A surface that mixes exposed hydrocarbon with charged side chains sets a binder two tasks: to cover nonpolar groups, and to leave polar ones with water or a partner. The site on this DUF4864 domain-containing protein from Alphaproteobacteria is such a surface, spread over helices, strands and loops. The binder is a helical minibinder of 64 residues. None of these binders has been made or assayed; all structures and binding effects are predictions.

Target sequence: MARFRFWKTMVSAAVLTVFSLGPTVAEETLDSNAFQRIIKNQMNAFAAGNAKTAYSFATNSLQQKFQSPELFMEMVRQGYQPVYNPKSVTFGQSKITKFGPTQEVHVVGPKGKNWLVLYSFEQQEDGSWRISGCYLTKSDGLAA

Starting binder: SPEEELQRKIEALFPALFLLFLKNVEERISQGPNGEPDYEKIEESYQAFLELFEKLVEFLKKNQ

This is the structural model for those sequences.
Amino acid sequence: MARFRFWKTMVSAAVLTVFSLGPTVAEETLDSNAFQRIIKNQMNAFAAGNAKTAYSFATNSLQQKFQSPELFMEMVRQGYQPVYNPKSVTFGQSKITKFGPTQEVHVVGPKGKNWLVLYSFEQQEDGSWRISGCYLTKSDGLAA
Amino acid sequence: SPEEELQRKIEALFPALFLLFLKNVEERISQGPNGEPDYEKIEESYQAFLELFEKLVEFLKKNQ
Repeated sequence: MARFRFWKTMVSAAVLTVFSLGPTVAEETLDSNAFQRIIKNQMNAFAAGNAKTAYSFATNSLQQKFQSPELFMEMVRQGYQPVYNPKSVTFGQSKITKFGPTQEVHVVGPKGKNWLVLYSFEQQEDGSWRISGCYLTKSDGLAA
Repeated sequence: SPEEELQRKIEALFPALFLLFLKNVEERISQGPNGEPDYEKIEESYQAFLELFEKLVEFLKKNQ
């Protein structure tokens, strides 16, 4: 019975698989630096009470749904407190999701609760990026 | 008239917020045990959507 030779072959294959997985993920379709800069700038605009500037980072489609900067700002103030008035903000990965290009953001909200926030982005015709959505999820798994 | 304009704004607001609610439900469909929908979280999201809608309607009334 050649059971001992089989073990050596299996161990070698496992090692090669792990070692050949270099970082081949191309982030050329993702502009994490631009996404993070846009999110920071919008949060700064919230903190400054600058509804016009905060609104300018939203896509035209979002602006059609919320047809004034003041209504948009009130929607964020009333429904999105963790990103309107965060205690801390830490950027995670950017990746392609069902929402398109997406930036993960770890936020501690004003009540001390942890959030994973997903910001989705759309590239405009002039090549600039705008926020197409903001999705609050739970981040308690980060015991994570 | 001012009343008609307010009504148009309210009528546009509801679908915009309802789409946000639906996207939240999509995130929660498989968050229950064994991949089942988390119905308690979905109901909480629906109540939050209704509260947000009421607050934004009051905002529109105050700022017409």

At the outset, Leu13, Ala16, Leu17 and Leu20 of the binder's first helix gather around target Phe66, while its second helix lies along the target from Glu70 to Gly79. Every swap is in the binder, and each mutant is compared with the reference, the best design up to that point.

## Phe59Tyr

Phe59, on the binder's second helix, rests against target Glu70, Leu71 and Glu74. Tyrosine adds a hydroxyl to its ring. Predicted binding is reduced, and phenylalanine stays. The mutant has no reliable modelled pose, but the hydroxyl may be costly to shield from water.

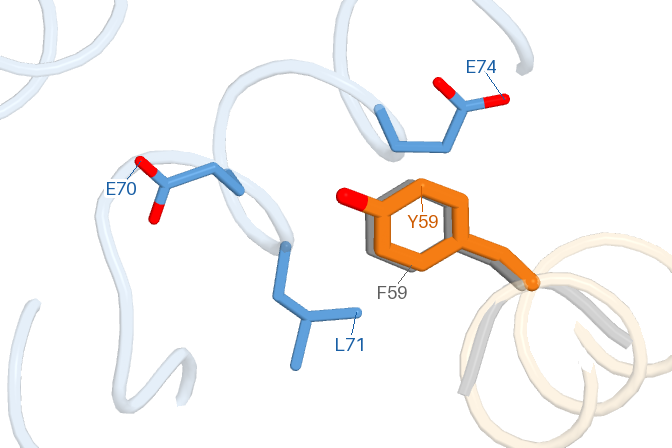
Phe59Tyr beside target Glu70, Leu71 and Glu74, with the old side chain gray, the new one orange and target residues blue. These views use one predicted model apiece and draw its polar contacts as dashes; the text counts only contacts that most of the models share.

## Leu60Trp

The neighboring Leu60, which touches target Leu71, becomes tryptophan. This mutant ranks far worse and is set aside. Its placement is uncertain, so crowding by the larger side chain is only a possible cause.

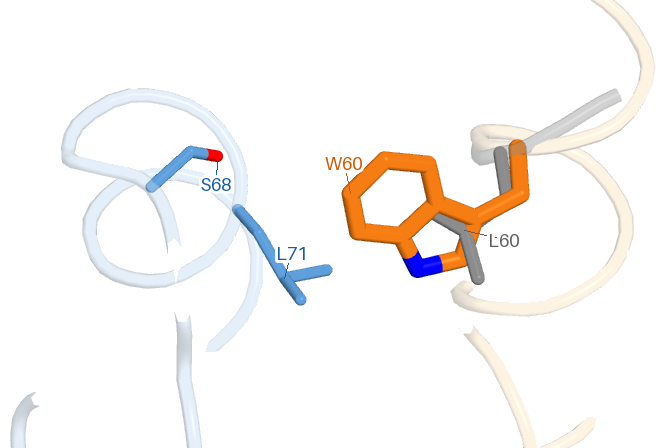
Leu60Trp laid onto the reference pose, with target Ser68 and Leu71.

## Phe59His

Histidine puts a smaller, polar ring where Phe59 meets target Glu70, Leu71 and Glu74. It comes out far behind in the prediction. No dependable pose emerges, though histidine would plausibly cover the target leucine less well.

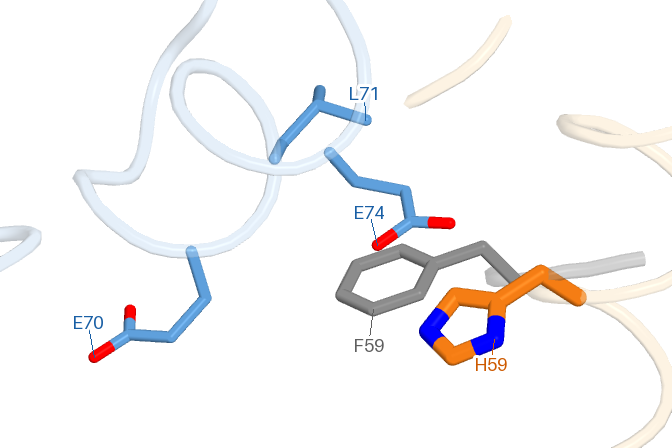
Phe59His laid onto the reference pose, with target Glu70, Leu71 and Glu74.

## Phe59Asp

Aspartate replaces the same ring, and its contact with a leucine and two glutamates, with a short carboxylate. The swap is predicted to be very harmful. The new contacts are unresolved; lost nonpolar surface and repulsion from the target glutamates are both likely.

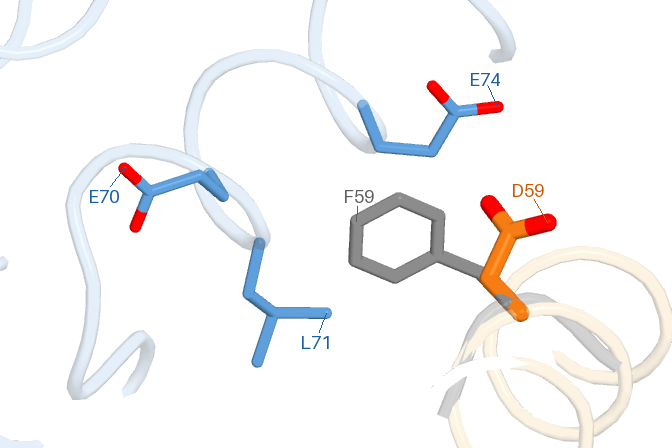
Phe59Asp superimposed on the reference pose, near target Glu70, Leu71 and Glu74.

## Phe59Ile

Isoleucine offers target Glu70, Leu71 and Glu74 a branched hydrocarbon in place of the flat Phe59 ring. The mutant underperforms badly in silico, leaving the starting design as the reference. It cannot be placed with confidence, but the result suggests that hydrophobicity alone is insufficient here.

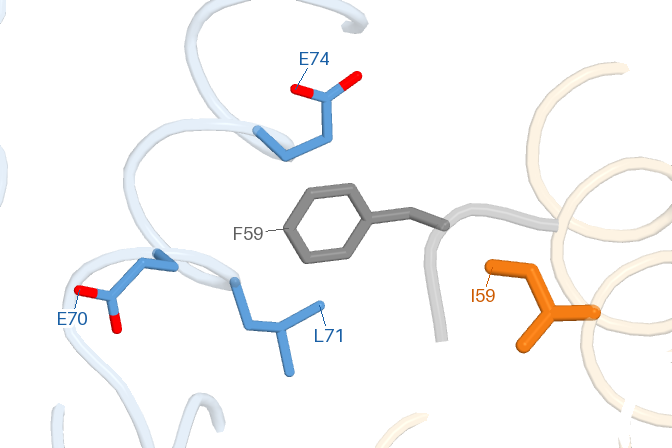
Phe59Ile laid onto the reference pose, with target Glu70, Leu71 and Glu74.

## Leu52Lys/Phe59Tyr

Leu52, on the second helix against target Gln78 and Gly79, becomes lysine, while Phe59, over target Leu71, becomes tyrosine. The pair ranks far worse and is dropped. No trustworthy pose is available. Since tyrosine alone costs less, the lysine probably adds a penalty, perhaps by bringing charge into a packed contact.

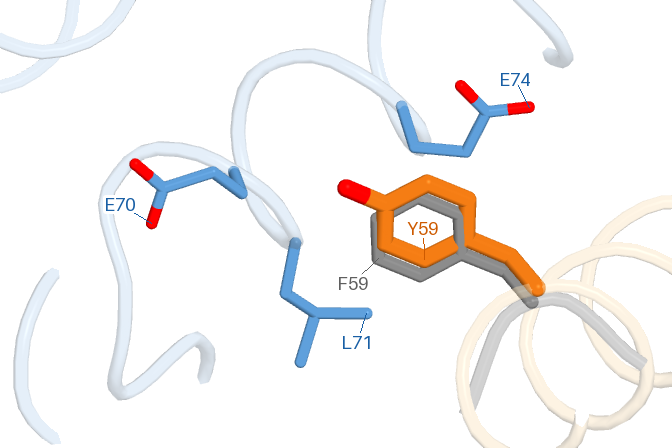
The Phe59Tyr swap of this pair, laid onto the reference pose with target Glu70, Leu71 and Glu74.

## Lys23Gly

Lys23, on the first helix, leans on target Tyr135; glycine removes its side chain. Predicted binding is improved, and the mutant becomes the reference. Gly23 only grazes target Phe99 and Tyr135, so new contacts do not explain the gain. Glycine usually destabilizes a helix, which suggests that shedding the lysine's bulk or charge outweighs that cost.

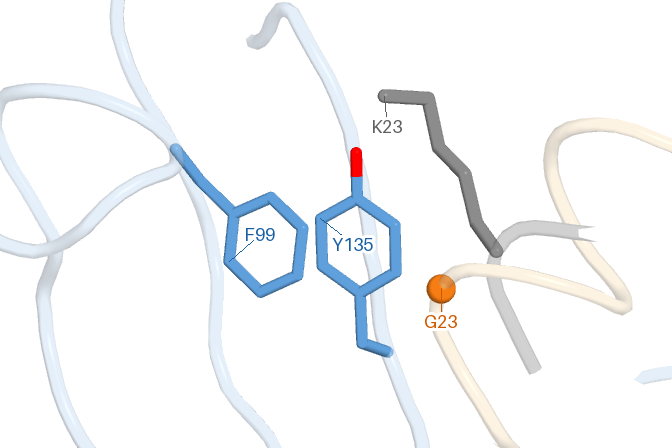
Lys23Gly with target Phe99 and Tyr135.

## Leu19Glu/Arg28Ile

Two first-helix residues change: Leu19, which brushes target Lys65, becomes glutamate, and Arg28, in faint contact with target Leu136, Thr137 and Ala144, becomes isoleucine. The mutant comes out far ahead in the prediction, and both swaps join Lys23Gly in the reference.

Glu19 forms a salt bridge with target Lys65, whereas Ile28 makes no lasting contact. The binder also shifts, bringing its Leu20 against target Met75. The salt bridge is an attractive explanation, but neither swap is examined alone, so the credit cannot be divided.

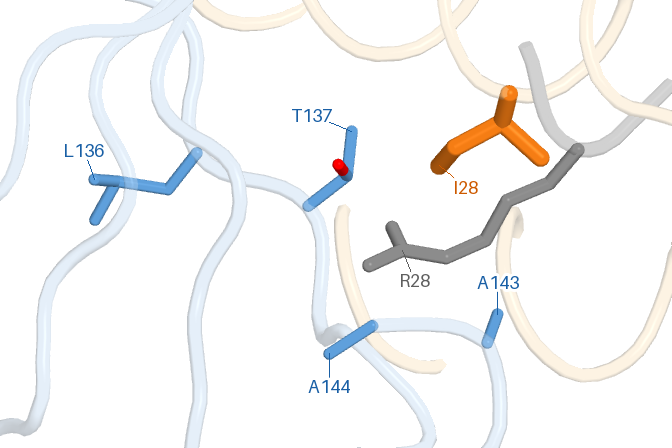
The Arg28Ile swap of this pair, with target Leu136, Thr137, Ala143 and Ala144.

## Leu20Lys

Lysine replaces Leu20, which now sits against target Phe66 and Met75. Predicted binding is sharply reduced, so leucine is retained. Lys20 still reaches Phe66 but trades Met75 for target Tyr80. Its charged tip is probably poorly solvated among these largely nonpolar neighbors.

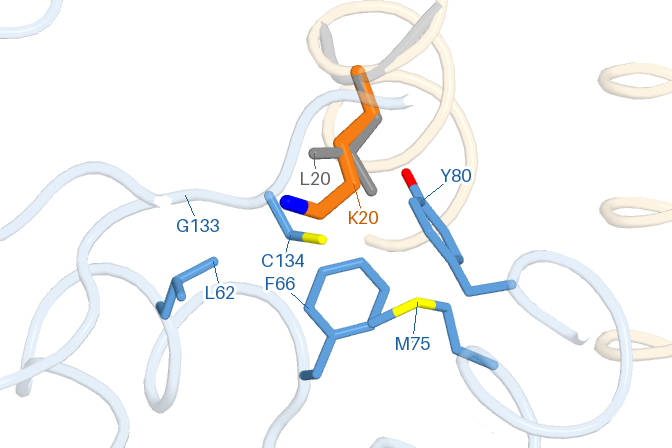
Leu20Lys, with the old binder laid onto the new pose, among target residues including Phe66, Met75 and Tyr80.

## Phe59Ile in the new background

In the current reference, Phe59 still spans target Glu70, Leu71 and Glu74, and isoleucine is substituted again. It ranks far worse and is discarded. Of those partners Ile59 keeps only Glu74; elsewhere, binder Leu20 loses target Met75 and binder Glu27 loses target Thr137. The broad ring may help seat the whole binder.

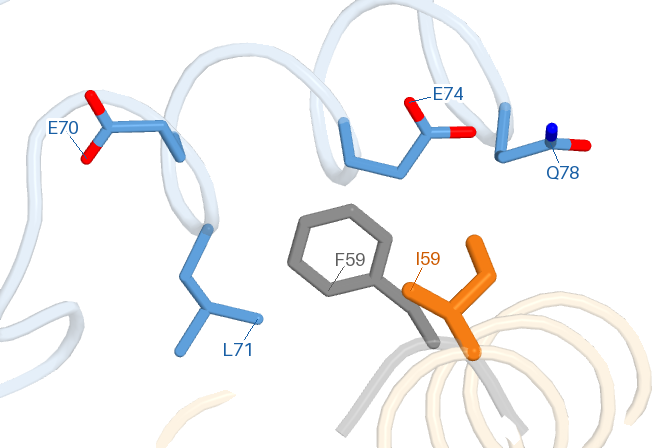
Phe59Ile with target Glu70, Leu71, Glu74 and Gln78.

## Asn24Trp

Asn24, on the first helix, lightly touches the target strand at Cys134, Tyr135 and Leu136. Swapping it for tryptophan is predicted to be very harmful, and asparagine stays. Trp24 merely skims target Tyr80. Binder Glu26 gains a backbone hydrogen bond with target Lys98, but binder Leu20 parts from target Met75. The indole may be too large to settle against the strand.

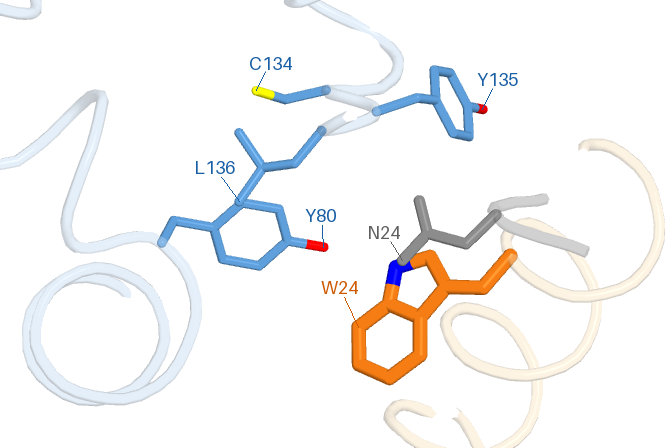
Asn24Trp with target Tyr80, Cys134, Tyr135 and Leu136.

## Phe59Val

Small, branched valine takes the place of Phe59 against target Glu70, Leu71 and Glu74. The mutant underperforms by a wide margin in silico and is not kept. Val59 reaches only Glu74, and binder Leu20 exchanges target Met75 for Tyr80. Like isoleucine, valine seems to lack the reach of the ring, and both are less suited to a helix.

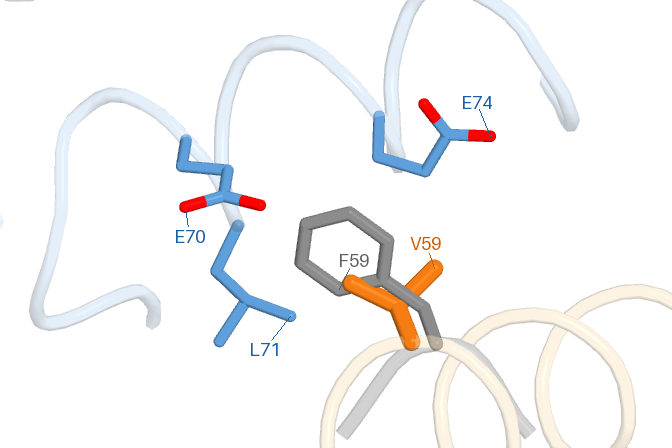
Phe59Val with target Glu70, Leu71 and Glu74.

## Lys55His

Lys55, on the second helix against target Gln78, becomes histidine. Predicted binding is essentially unchanged, and the reference keeps lysine. His55 touches target Gln78 and Glu74 and hydrogen-bonds to the latter, while target Met75 passes from binder Leu20 to Leu17. An added hydrogen bond can bring little, perhaps because it replaces bonds to water.

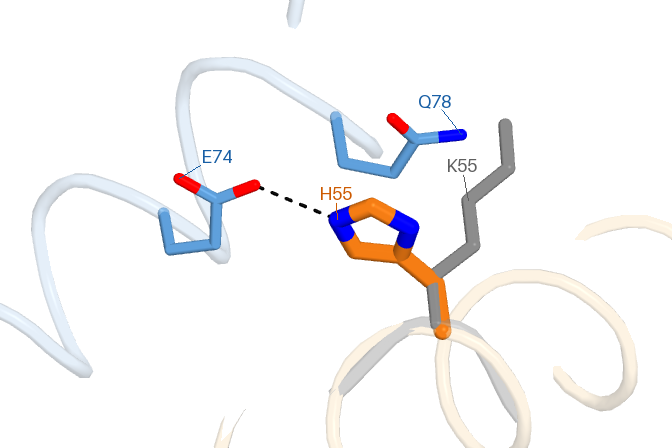
Lys55His, with the old binder laid onto the new pose, beside target Glu74 and Gln78.

## Ser30Arg

Ser30, late in the first helix, makes glancing contact with target Lys98 and is swapped for arginine. The mutant ranks better and becomes the reference. Arg30 lies near target Lys95, a like charge, which does not explain the result. Binder Lys41 gains a hydrogen bond to the backbone of target Lys138 as binder Leu20 loses target Met75, so the benefit may be indirect.

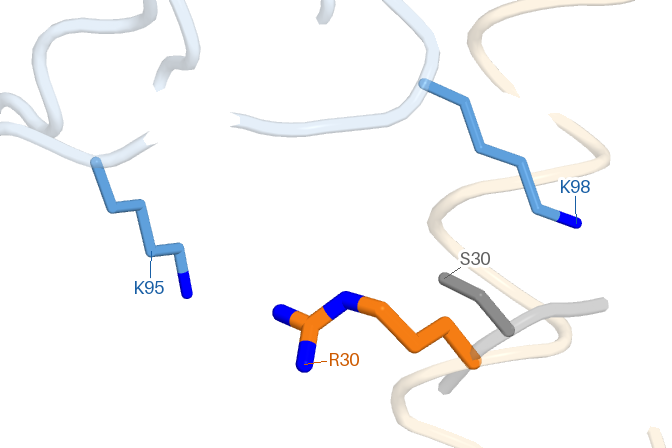
Ser30Arg with target Lys95 and Lys98.

## Glu27Phe

Glu27, on the first helix, lies against target Leu118 and Thr137. With phenylalanine there, the mutant outperforms the reference in silico and replaces it. The ring nestles among target Phe99, Leu116, Leu118, Tyr135, Leu136 and Thr137, a largely nonpolar patch that likely suits it better than a carboxylate.

Binder Leu20 also regains target Met75, and binder Glu26 meets target Phe99. Binder Arg30 now neighbors target Lys98 instead of Lys95, while binder Gln31 gives up a hydrogen bond to target Thr137.

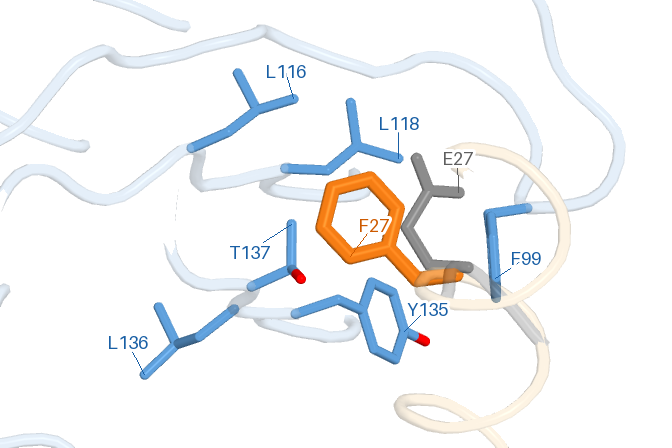
Glu27Phe, with the old binder laid onto the new pose, among target Phe99, Leu116, Leu118, Tyr135, Leu136 and Thr137.

## Leu52Arg

Arginine replaces Leu52, which covers target Met75, Gln78 and Gly79. The mutant comes out behind in the prediction, and leucine stays. Arg52 retains only Gly79. Binder Lys55 loses its hydrogen bond to target Gln78, and target Leu71 passes from binder Leu56 to Leu60. As the earlier lysine also suggests, a long, charged side chain seems a poor substitute for compact hydrocarbon here.

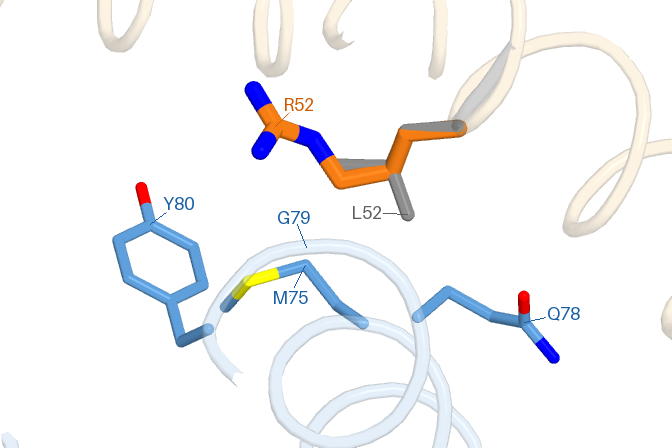
Leu52Arg with target Met75, Gln78, Gly79 and Tyr80.

## What the predictions favor

The best design carries Leu19Glu/Lys23Gly/Glu27Phe/Arg28Ile/Ser30Arg. It ranks far better than the start, and its interface is modelled with confidence.

Final binder: SPEEELQRKIEALFPALFELFLGNVEFIIRQGPNGEPDYEKIEESYQAFLELFEKLVEFLKKNQ

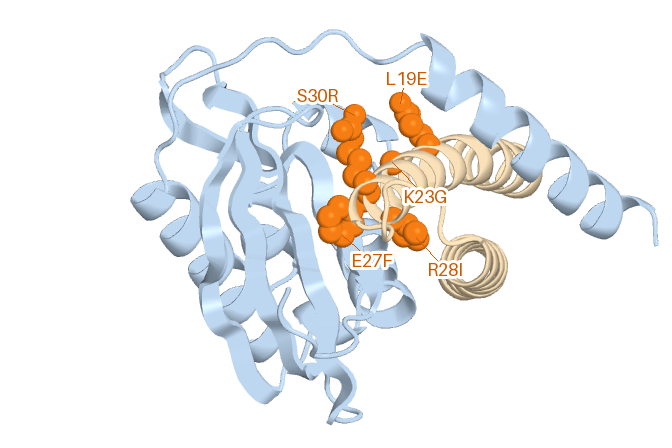
The whole final complex, with the target pale blue, the binder pale orange and side chains that differ from the start as orange spheres.

The predictions favor nonpolar cover in three places. Binder Leu13, Ala16, Leu17 and Leu20 surround target Phe66. Binder Leu52, Leu56 and Phe59 follow the target helix bearing Leu71 and Met75, with phenylalanine preferred at 59 over every alternative tried. A phenylalanine at binder position 27 covers the strand surface around target Leu118 and Tyr135.

Polar contacts complete the modelled interface, although their separate contributions are unknown. Binder Glu19 and Glu44 pair with target Lys65 and Lys138, and binder Asn24 and Lys41 hydrogen-bond to the target backbone at Leu136 and Lys138. In the binder, glycine is favored over lysine at 23, arginine over serine at 30, and Glu19 with Ile28 as a pair; position 55 accepts lysine or histidine.

The changes to avoid, by these predictions, are positive charge at binder positions 20 and 52, tryptophan at 24 and 60, and smaller, branched or more polar replacements for the ring at 59.